Interviewer: What is the target, and where does the binder sit?

Designer: It is TsaE, a tRNA threonylcarbamoyladenosine biosynthesis protein from Bacteroidota, possibly just one domain. The binder, a nanobody, covers helical residues including L94, E95, F97, D98, N113 and L114, and the loop at L115 to D118. All structures and outcomes here are predictions, not measurements.

Interviewer: Numbering is sequential along each chain. The target is: MVYEIKSIETLDKFAQSLIEEWGDKRIFALEGPMGAGKTTIINSICRHLQCMDNVSSPTFAIINVYRTKEQGNIYHFDLYRLKNADELLATGALEYFDSGSWCFIEWPEIADNLLPDDTVWIKIRVLEDDTRRLEVQLKAGNCQKTM

The starting nanobody is: QVQLQESGGGLVQAGGSLTLSCAVSGLTFSDYYMGWFRQAPGKEREFVAAILSRGGSTYYTDSVKGRFTISRDNAKNTVFLQMNSLKPEDTAVYYCAAISKPYAEGIYSSSGYDYWGQGTQVTVSS

Here is the predicted structure of the unmutated complex.
Amino acid sequence: MVYEIKSIETLDKFAQSLIEEWGDKRIFALEGPMGAGKTTIINSICRHLQCMDNVSSPTFAIINVYRTKEQGNIYHFDLYRLKNADELLATGALEYFDSGSWCFIEWPEIADNLLPDDTVWIKIRVLEDDTRRLEVQLKAGNCQKTM
Amino acid sequence: QVQLQESGGGLVQAGGSLTLSCAVSGLTFSDYYMGWFRQAPGKEREFVAAILSRGGSTYYTDSVKGRFTISRDNAKNTVFLQMNSLKPEDTAVYYCAAISKPYAEGIYSSSGYDYWGQGTQVTVSS
């Protein structure tokens, strides 16, 4: 599926559509360049999940935990500063993926082998007019290129 | 006294289906991640599938994606591997394995798993 974000209104529509269409999934990976708006997008999704906490990038902390009114916890990862998948394993990431809670992962590329096959992969491109084009698919589609 | 016991192997024609089961005792099953590995004659043991402890997340090797499904029943201390659209290349001894704290290479490496079953033979004829 392909979405475009041009404004606050289209951002809110994307967040609503993501939850409606992909809400049977729990793990969401956001791939995009610096400044693509990954944290802003995650904040909009969290608002639609009735998040009770302020959303900010956990670049230093690696993992932030947010509470929701009725949706349980949200785990927000930022893997930008990690050197390898072993550092992610040391945080206990598999336990978070196993929790059944919502997981949103910025800079997911280094963790590809640790992410489950039913991860929703969101690829963000910034177009020349600053429109964000989001391609949303299951990770299994991305992993099928081998062989 | 941890015991993992596989069952459900056998001879099947290509295109057929089998369900493997692994009964687990002597550990707190819900605290363990479970995996299936296989070893064909003359080859190294290879990863097939894994499932995390609360039944949420699953992992598969590329050659079985879309054909095999791992599942678990924590009430029965049992992990399953549903194998559909079987191919002669799937012929191997299949091993059930358990791990509580995966490290480097994580759930994909046989060296990371603490407990192993005896194996069950799956033979796919053409």

Trial 1 changes the binder's R to H at position 54, in CDR2, and Y to P at 103, in CDR3. What happens?

Designer: The pair is computed to be strongly favorable and becomes the incumbent. H54 keeps the arginine's backbone hydrogen bond to target D98 and adds a side-chain bond to it, replacing one to its backbone. Y103 only grazed target L89, whereas P103 rests on target L94, a good nonpolar match. Binder K101 also gains a salt bridge to D98. Neither mutation can be credited alone.

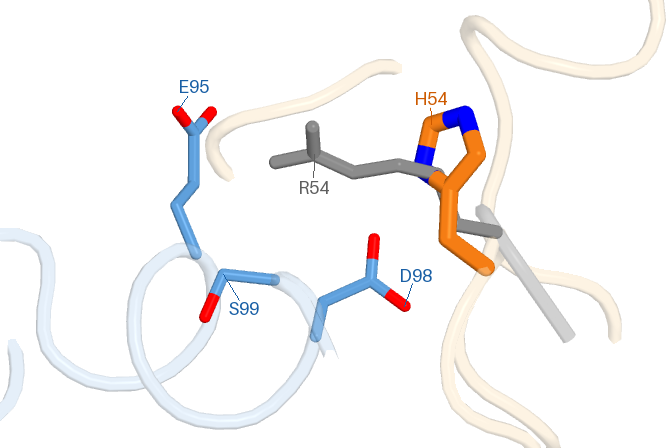
R to H at position 54 near target E95, D98 and S99, with the old side chain gray, the new one orange and target residues blue. Here and below, any dashes link polar atoms that lie close in one sampled model; only those that persist from model to model count as bonds in the text.

Interviewer: Trial 2 tries L to R at position 52 and G to R at 55, both in CDR2.

Designer: That is computed to be strongly unfavorable, with no reliable pose. L52 lay against target F97 and D98, and G55 just brushed D98. Despite the acid nearby, two long, charged side chains may not fit.

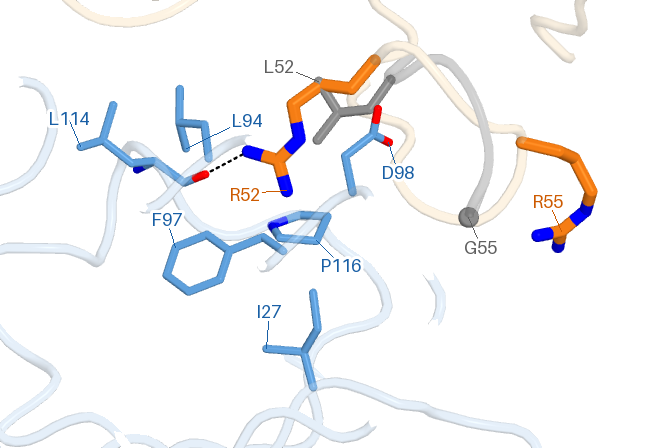
L to R at position 52 and G to R at 55, near target L94, F97 and D98.

Interviewer: And trial 3, P to I at position 102 in CDR3?

Designer: It is computed to be unfavorable by a wide margin. The proline skimmed target E95, and isoleucine finds no lasting contact. Binder Y33 and K101 also let go of target D98. A branched hydrocarbon may suit this acidic spot poorly.

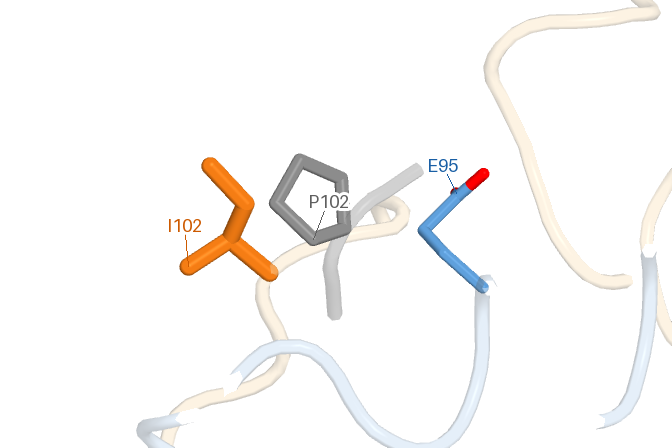
P to I at position 102, beside target E95.

Interviewer: Trial 4 is Y to I at position 59 in CDR2.

Designer: The mutation is computed to be very unfavorable. Y59 lay along target L114, L115 and P116 and hydrogen-bonded to the L114 backbone. Isoleucine lacks both ring and hydroxyl, which may be why no dependable pose emerges.

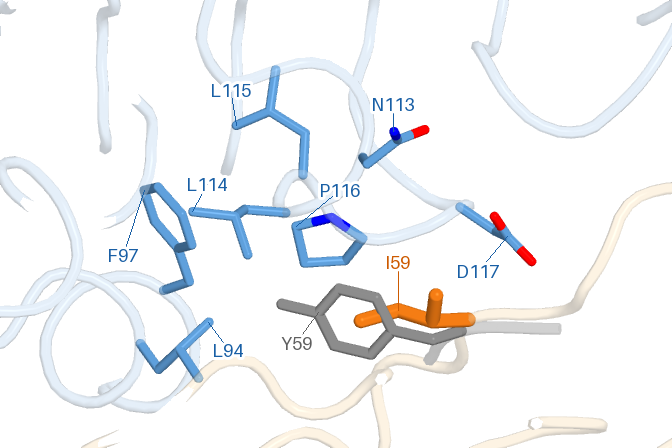
Y to I at position 59, near target L114, L115 and P116.

Interviewer: What about trial 5, S to T at position 57 with T to D at 58?

Designer: Together they are computed to be strongly unfavorable, and the pose shifts. T57 still touches target P116 but loses the serine's bond to the target F97 backbone. Position 58 loses its backbone pairing with target D117, and binder Y60 leaves D117 too. The new aspartate may be repelled by target D117 and D118.

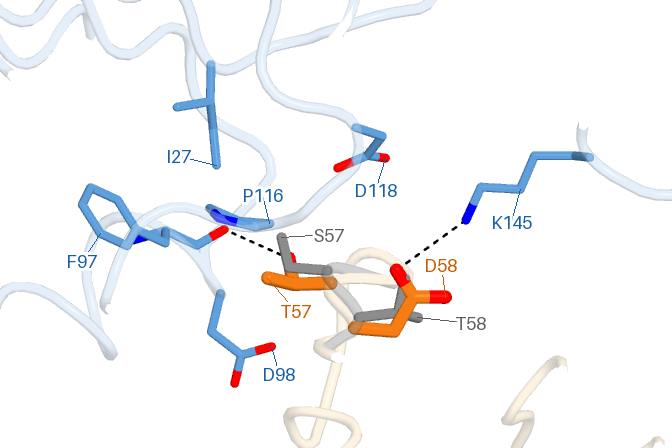
S to T at position 57 and T to D at 58, near target F97, P116 and D118.

Interviewer: Trial 6 combines L to T at position 52 with P to I at 102.

Designer: This is computed to be heavily unfavorable, leaving no trustworthy pose. Threonine offers less nonpolar surface where leucine met target F97 and D98, but I102 already fares badly alone, so the threonine's share is unclear.

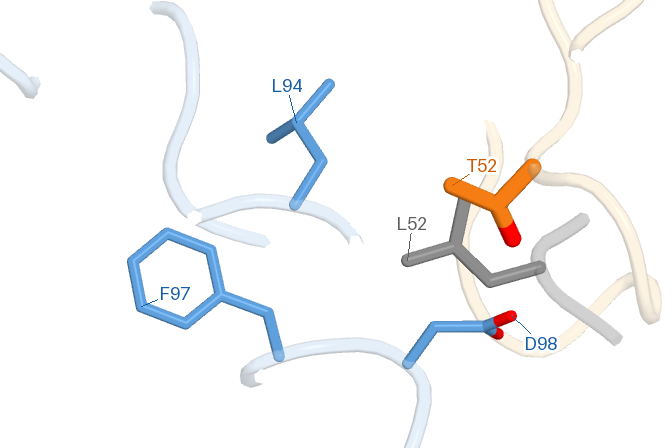
L to T at position 52, near target L94, F97 and D98.

Interviewer: Trial 7 has Y to P at position 59 and P to V at 103.

Designer: Those are computed to be very unfavorable, and the binder finds no convincing placement. The mutations remove the tyrosine on target L114 to P116 and the proline on target L94. Losing the tyrosine could be enough, judging from trial 4.

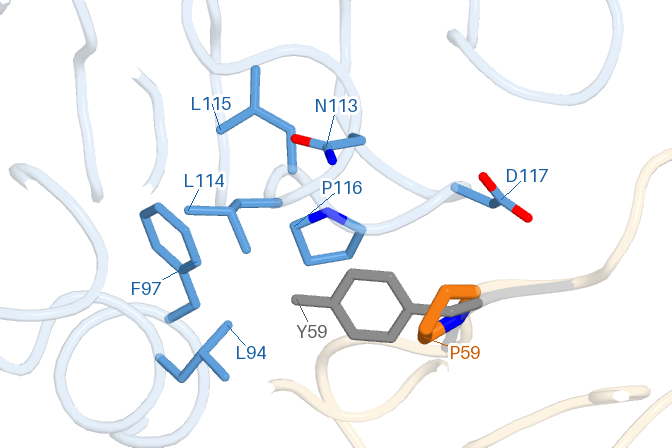
Y to P at position 59, laid onto the earlier design's pose, near target L114, L115 and P116.

Interviewer: How does trial 8 fare, with G to H at position 56 and P to H at 102?

Designer: It is computed to be favorable, so both histidines join the incumbent. G56 hardly reached target D118, while H56 lies against target D98 and G100 and bonds to D98 through its backbone. H102 settles against target E95. Binder S57 adds bonds to D98, and binder L52 reaches target L94. Polar rings plausibly suit this acidic patch, though their effects are not separated. Binder Y33 and K101 lose D98, as in trial 3, so those contacts look dispensable.

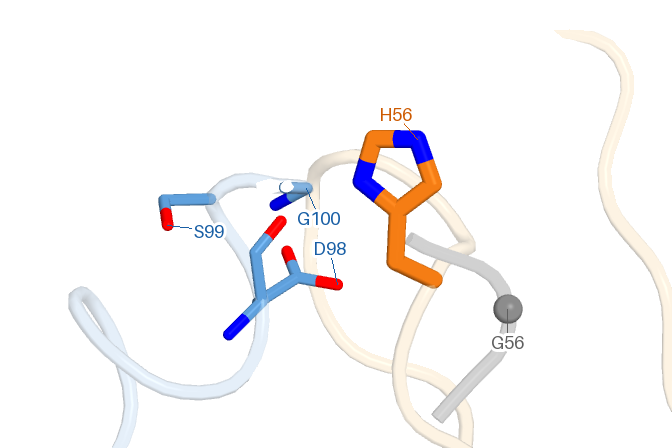
G to H at position 56, near target D98, S99 and G100.

Interviewer: Trial 9 brings S to T at position 57 and P to Y at 103.

Designer: The combination is computed to be strongly unfavorable. T57 keeps target F97 and P116 but gives up the serine's bonds to target D98, and binder G55 loses its bond there too. Y103 has no stable partner, where proline had target L94. Either loss could matter.

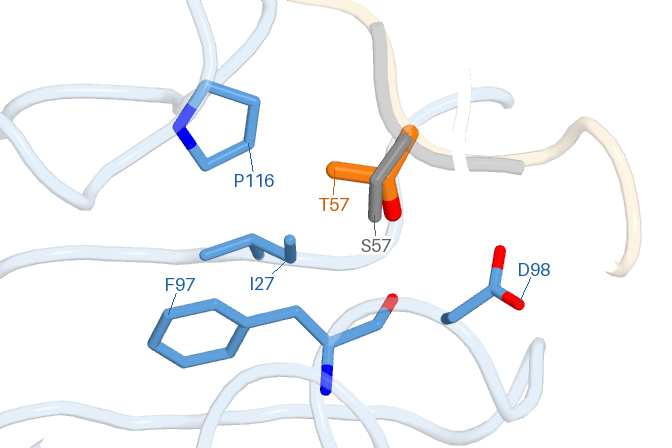
S to T at position 57, near target F97, D98 and P116.

Interviewer: Trial 10 makes Y to L at position 33, in CDR1, and G to Y at 55.

Designer: That pair is computed to be sharply unfavorable. Y33 touched target L94 and hydrogen-bonded to target E95, and leucine holds neither. Y55 keeps the glycine's bond to target D98 and reaches target R26, I27 and G100, but the pose moves and binder H56 loses D98. The added contacts apparently fail to compensate.

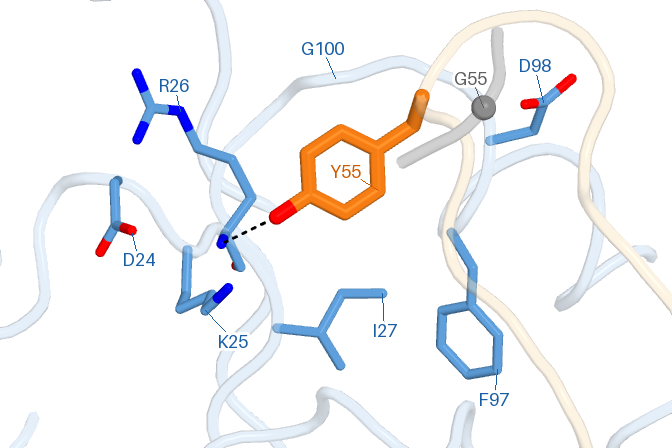
G to Y at position 55, with the old binder laid onto the new pose, near target R26, I27, D98 and G100.

Interviewer: Trial 11 is G to F at position 106 in CDR3.

Designer: It is computed to be unfavorable. Glycine barely met target L89, while phenylalanine leans on target N113 and L114, so the contacts do not explain the result. Perhaps the loop needs glycine's flexibility.

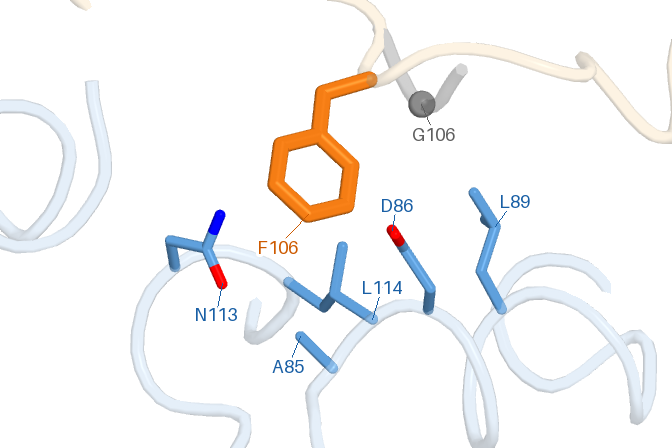
G to F at position 106, near target L89, N113 and L114.

Interviewer: And trial 12, S to T at position 53 in CDR2 with G to A at 106?

Designer: The two are computed to be unfavorable. T53 keeps the backbone bond to target D98 and adds a side-chain one, while A106 makes no consistent contact. A preference for glycine at 106 would fit both replacements, but T53 is not tested alone.

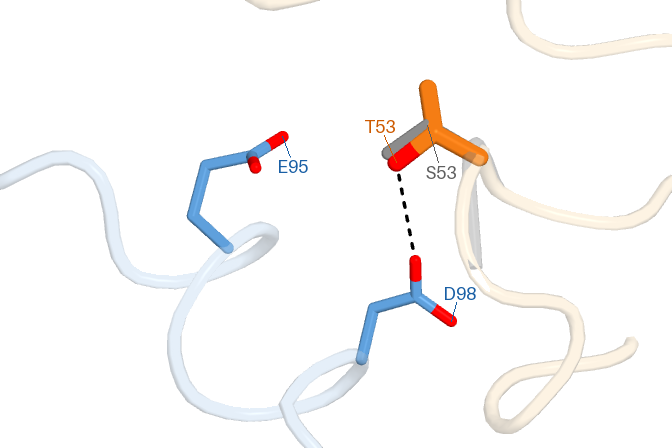
S to T at position 53, near target E95 and D98.

Interviewer: Trial 13 changes T to R at position 58.

Designer: This mutation is computed to be favorable and enters the incumbent. Both residues make the same backbone pairing with target D117, so contacts leave the gain unexplained. Positive charge near target D117 and D118 may help, consistent with the poor showing of the aspartate variant.

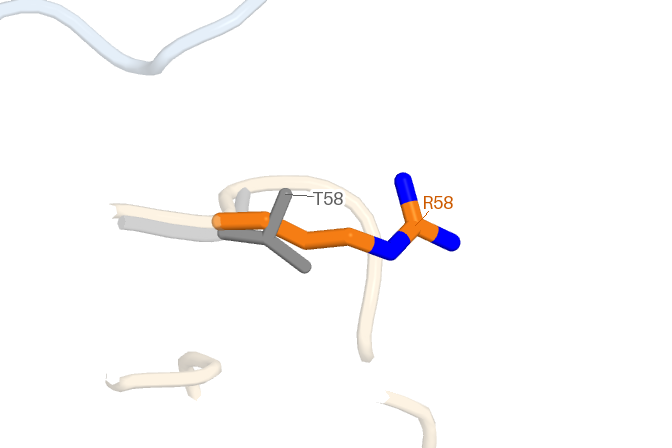
T to R at position 58, with no target residue close enough to be drawn.

Interviewer: Trial 14 pairs H to S at position 54 with S to V at 57.

Designer: The outcome is computed to be unfavorable. S54 still bonds to target D98 but lacks histidine's packing. V57, having no hydroxyl, keeps only target P116 and drops the bonds to F97 and D98. Binder Y33 also leaves target E95, although binder R58 gains a salt bridge to target D118. Branching at 57 may crowd the loop, but it always comes with another mutation.

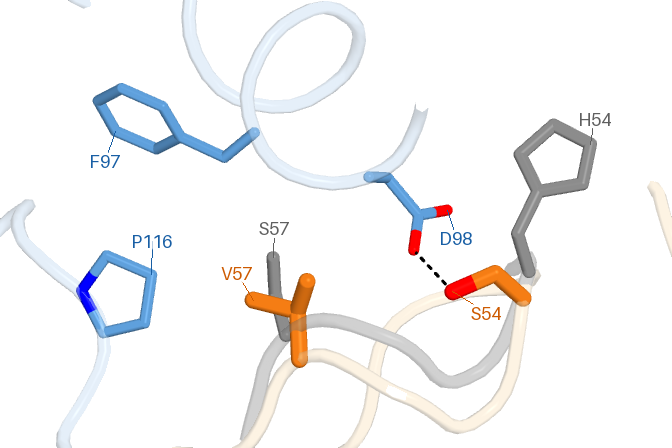
S to V at position 57 and H to S at 54, near target F97, D98 and P116.

Interviewer: Trial 15 is Y to T at position 59.

Designer: It is computed to be strongly unfavorable, with no credible pose. Threonine has a hydroxyl but is probably too short to reach the target L114 backbone or cover L115 and P116.

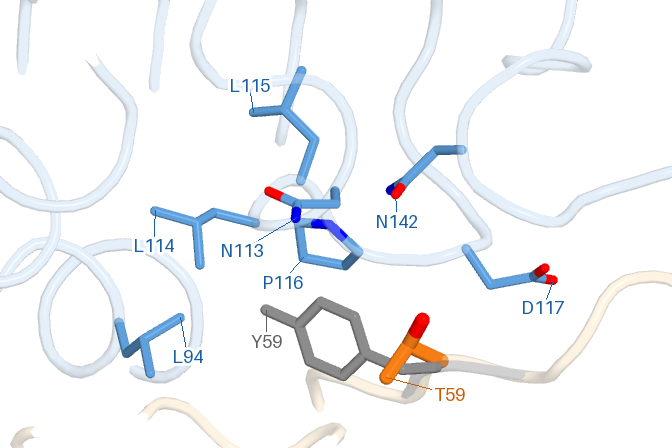
Y to T at position 59, laid onto the earlier design's pose, near target L114, L115 and P116.

Interviewer: Which design is best overall?

Designer: The incumbent from trial 13, carrying H54, H56, R58, H102 and P103. It is computed to be far more favorable than the start, with a confidently predicted interface. Its sequence is: QVQLQESGGGLVQAGGSLTLSCAVSGLTFSDYYMGWFRQAPGKEREFVAAILSHGHSRYYTDSVKGRFTISRDNAKNTVFLQMNSLKPEDTAVYYCAAISKHPAEGIYSSSGYDYWGQGTQVTVSS

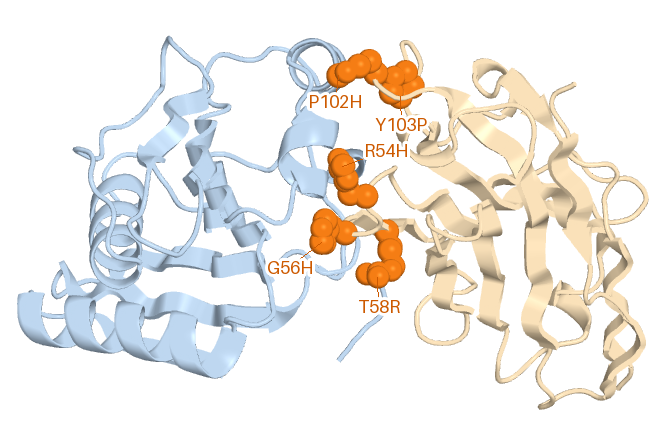
The final complex, with the target pale blue, the binder pale orange and side chains that differ from the start as orange spheres.

Interviewer: So what does this target want?

Designer: The predictions favor a CDR2 loop that surrounds target D98 with hydrogen bonds from positions 53 to 57, with histidines at 54 and 56, glycine at 55 and a small serine at 57. They favor arginine at 58, whose backbone pairs with target D117, and, most clearly, tyrosine at 59 across target L114 to P116. Binder L52 and P103 give target L94 nonpolar company, while binder Y33 and H102 supply polar rings for target E95.

They argue against replacing Y59 or G106, and against isoleucine at 102. Bulk at 55, branching at 57 and an acid at 58 also look costly, though that evidence comes only from paired mutations.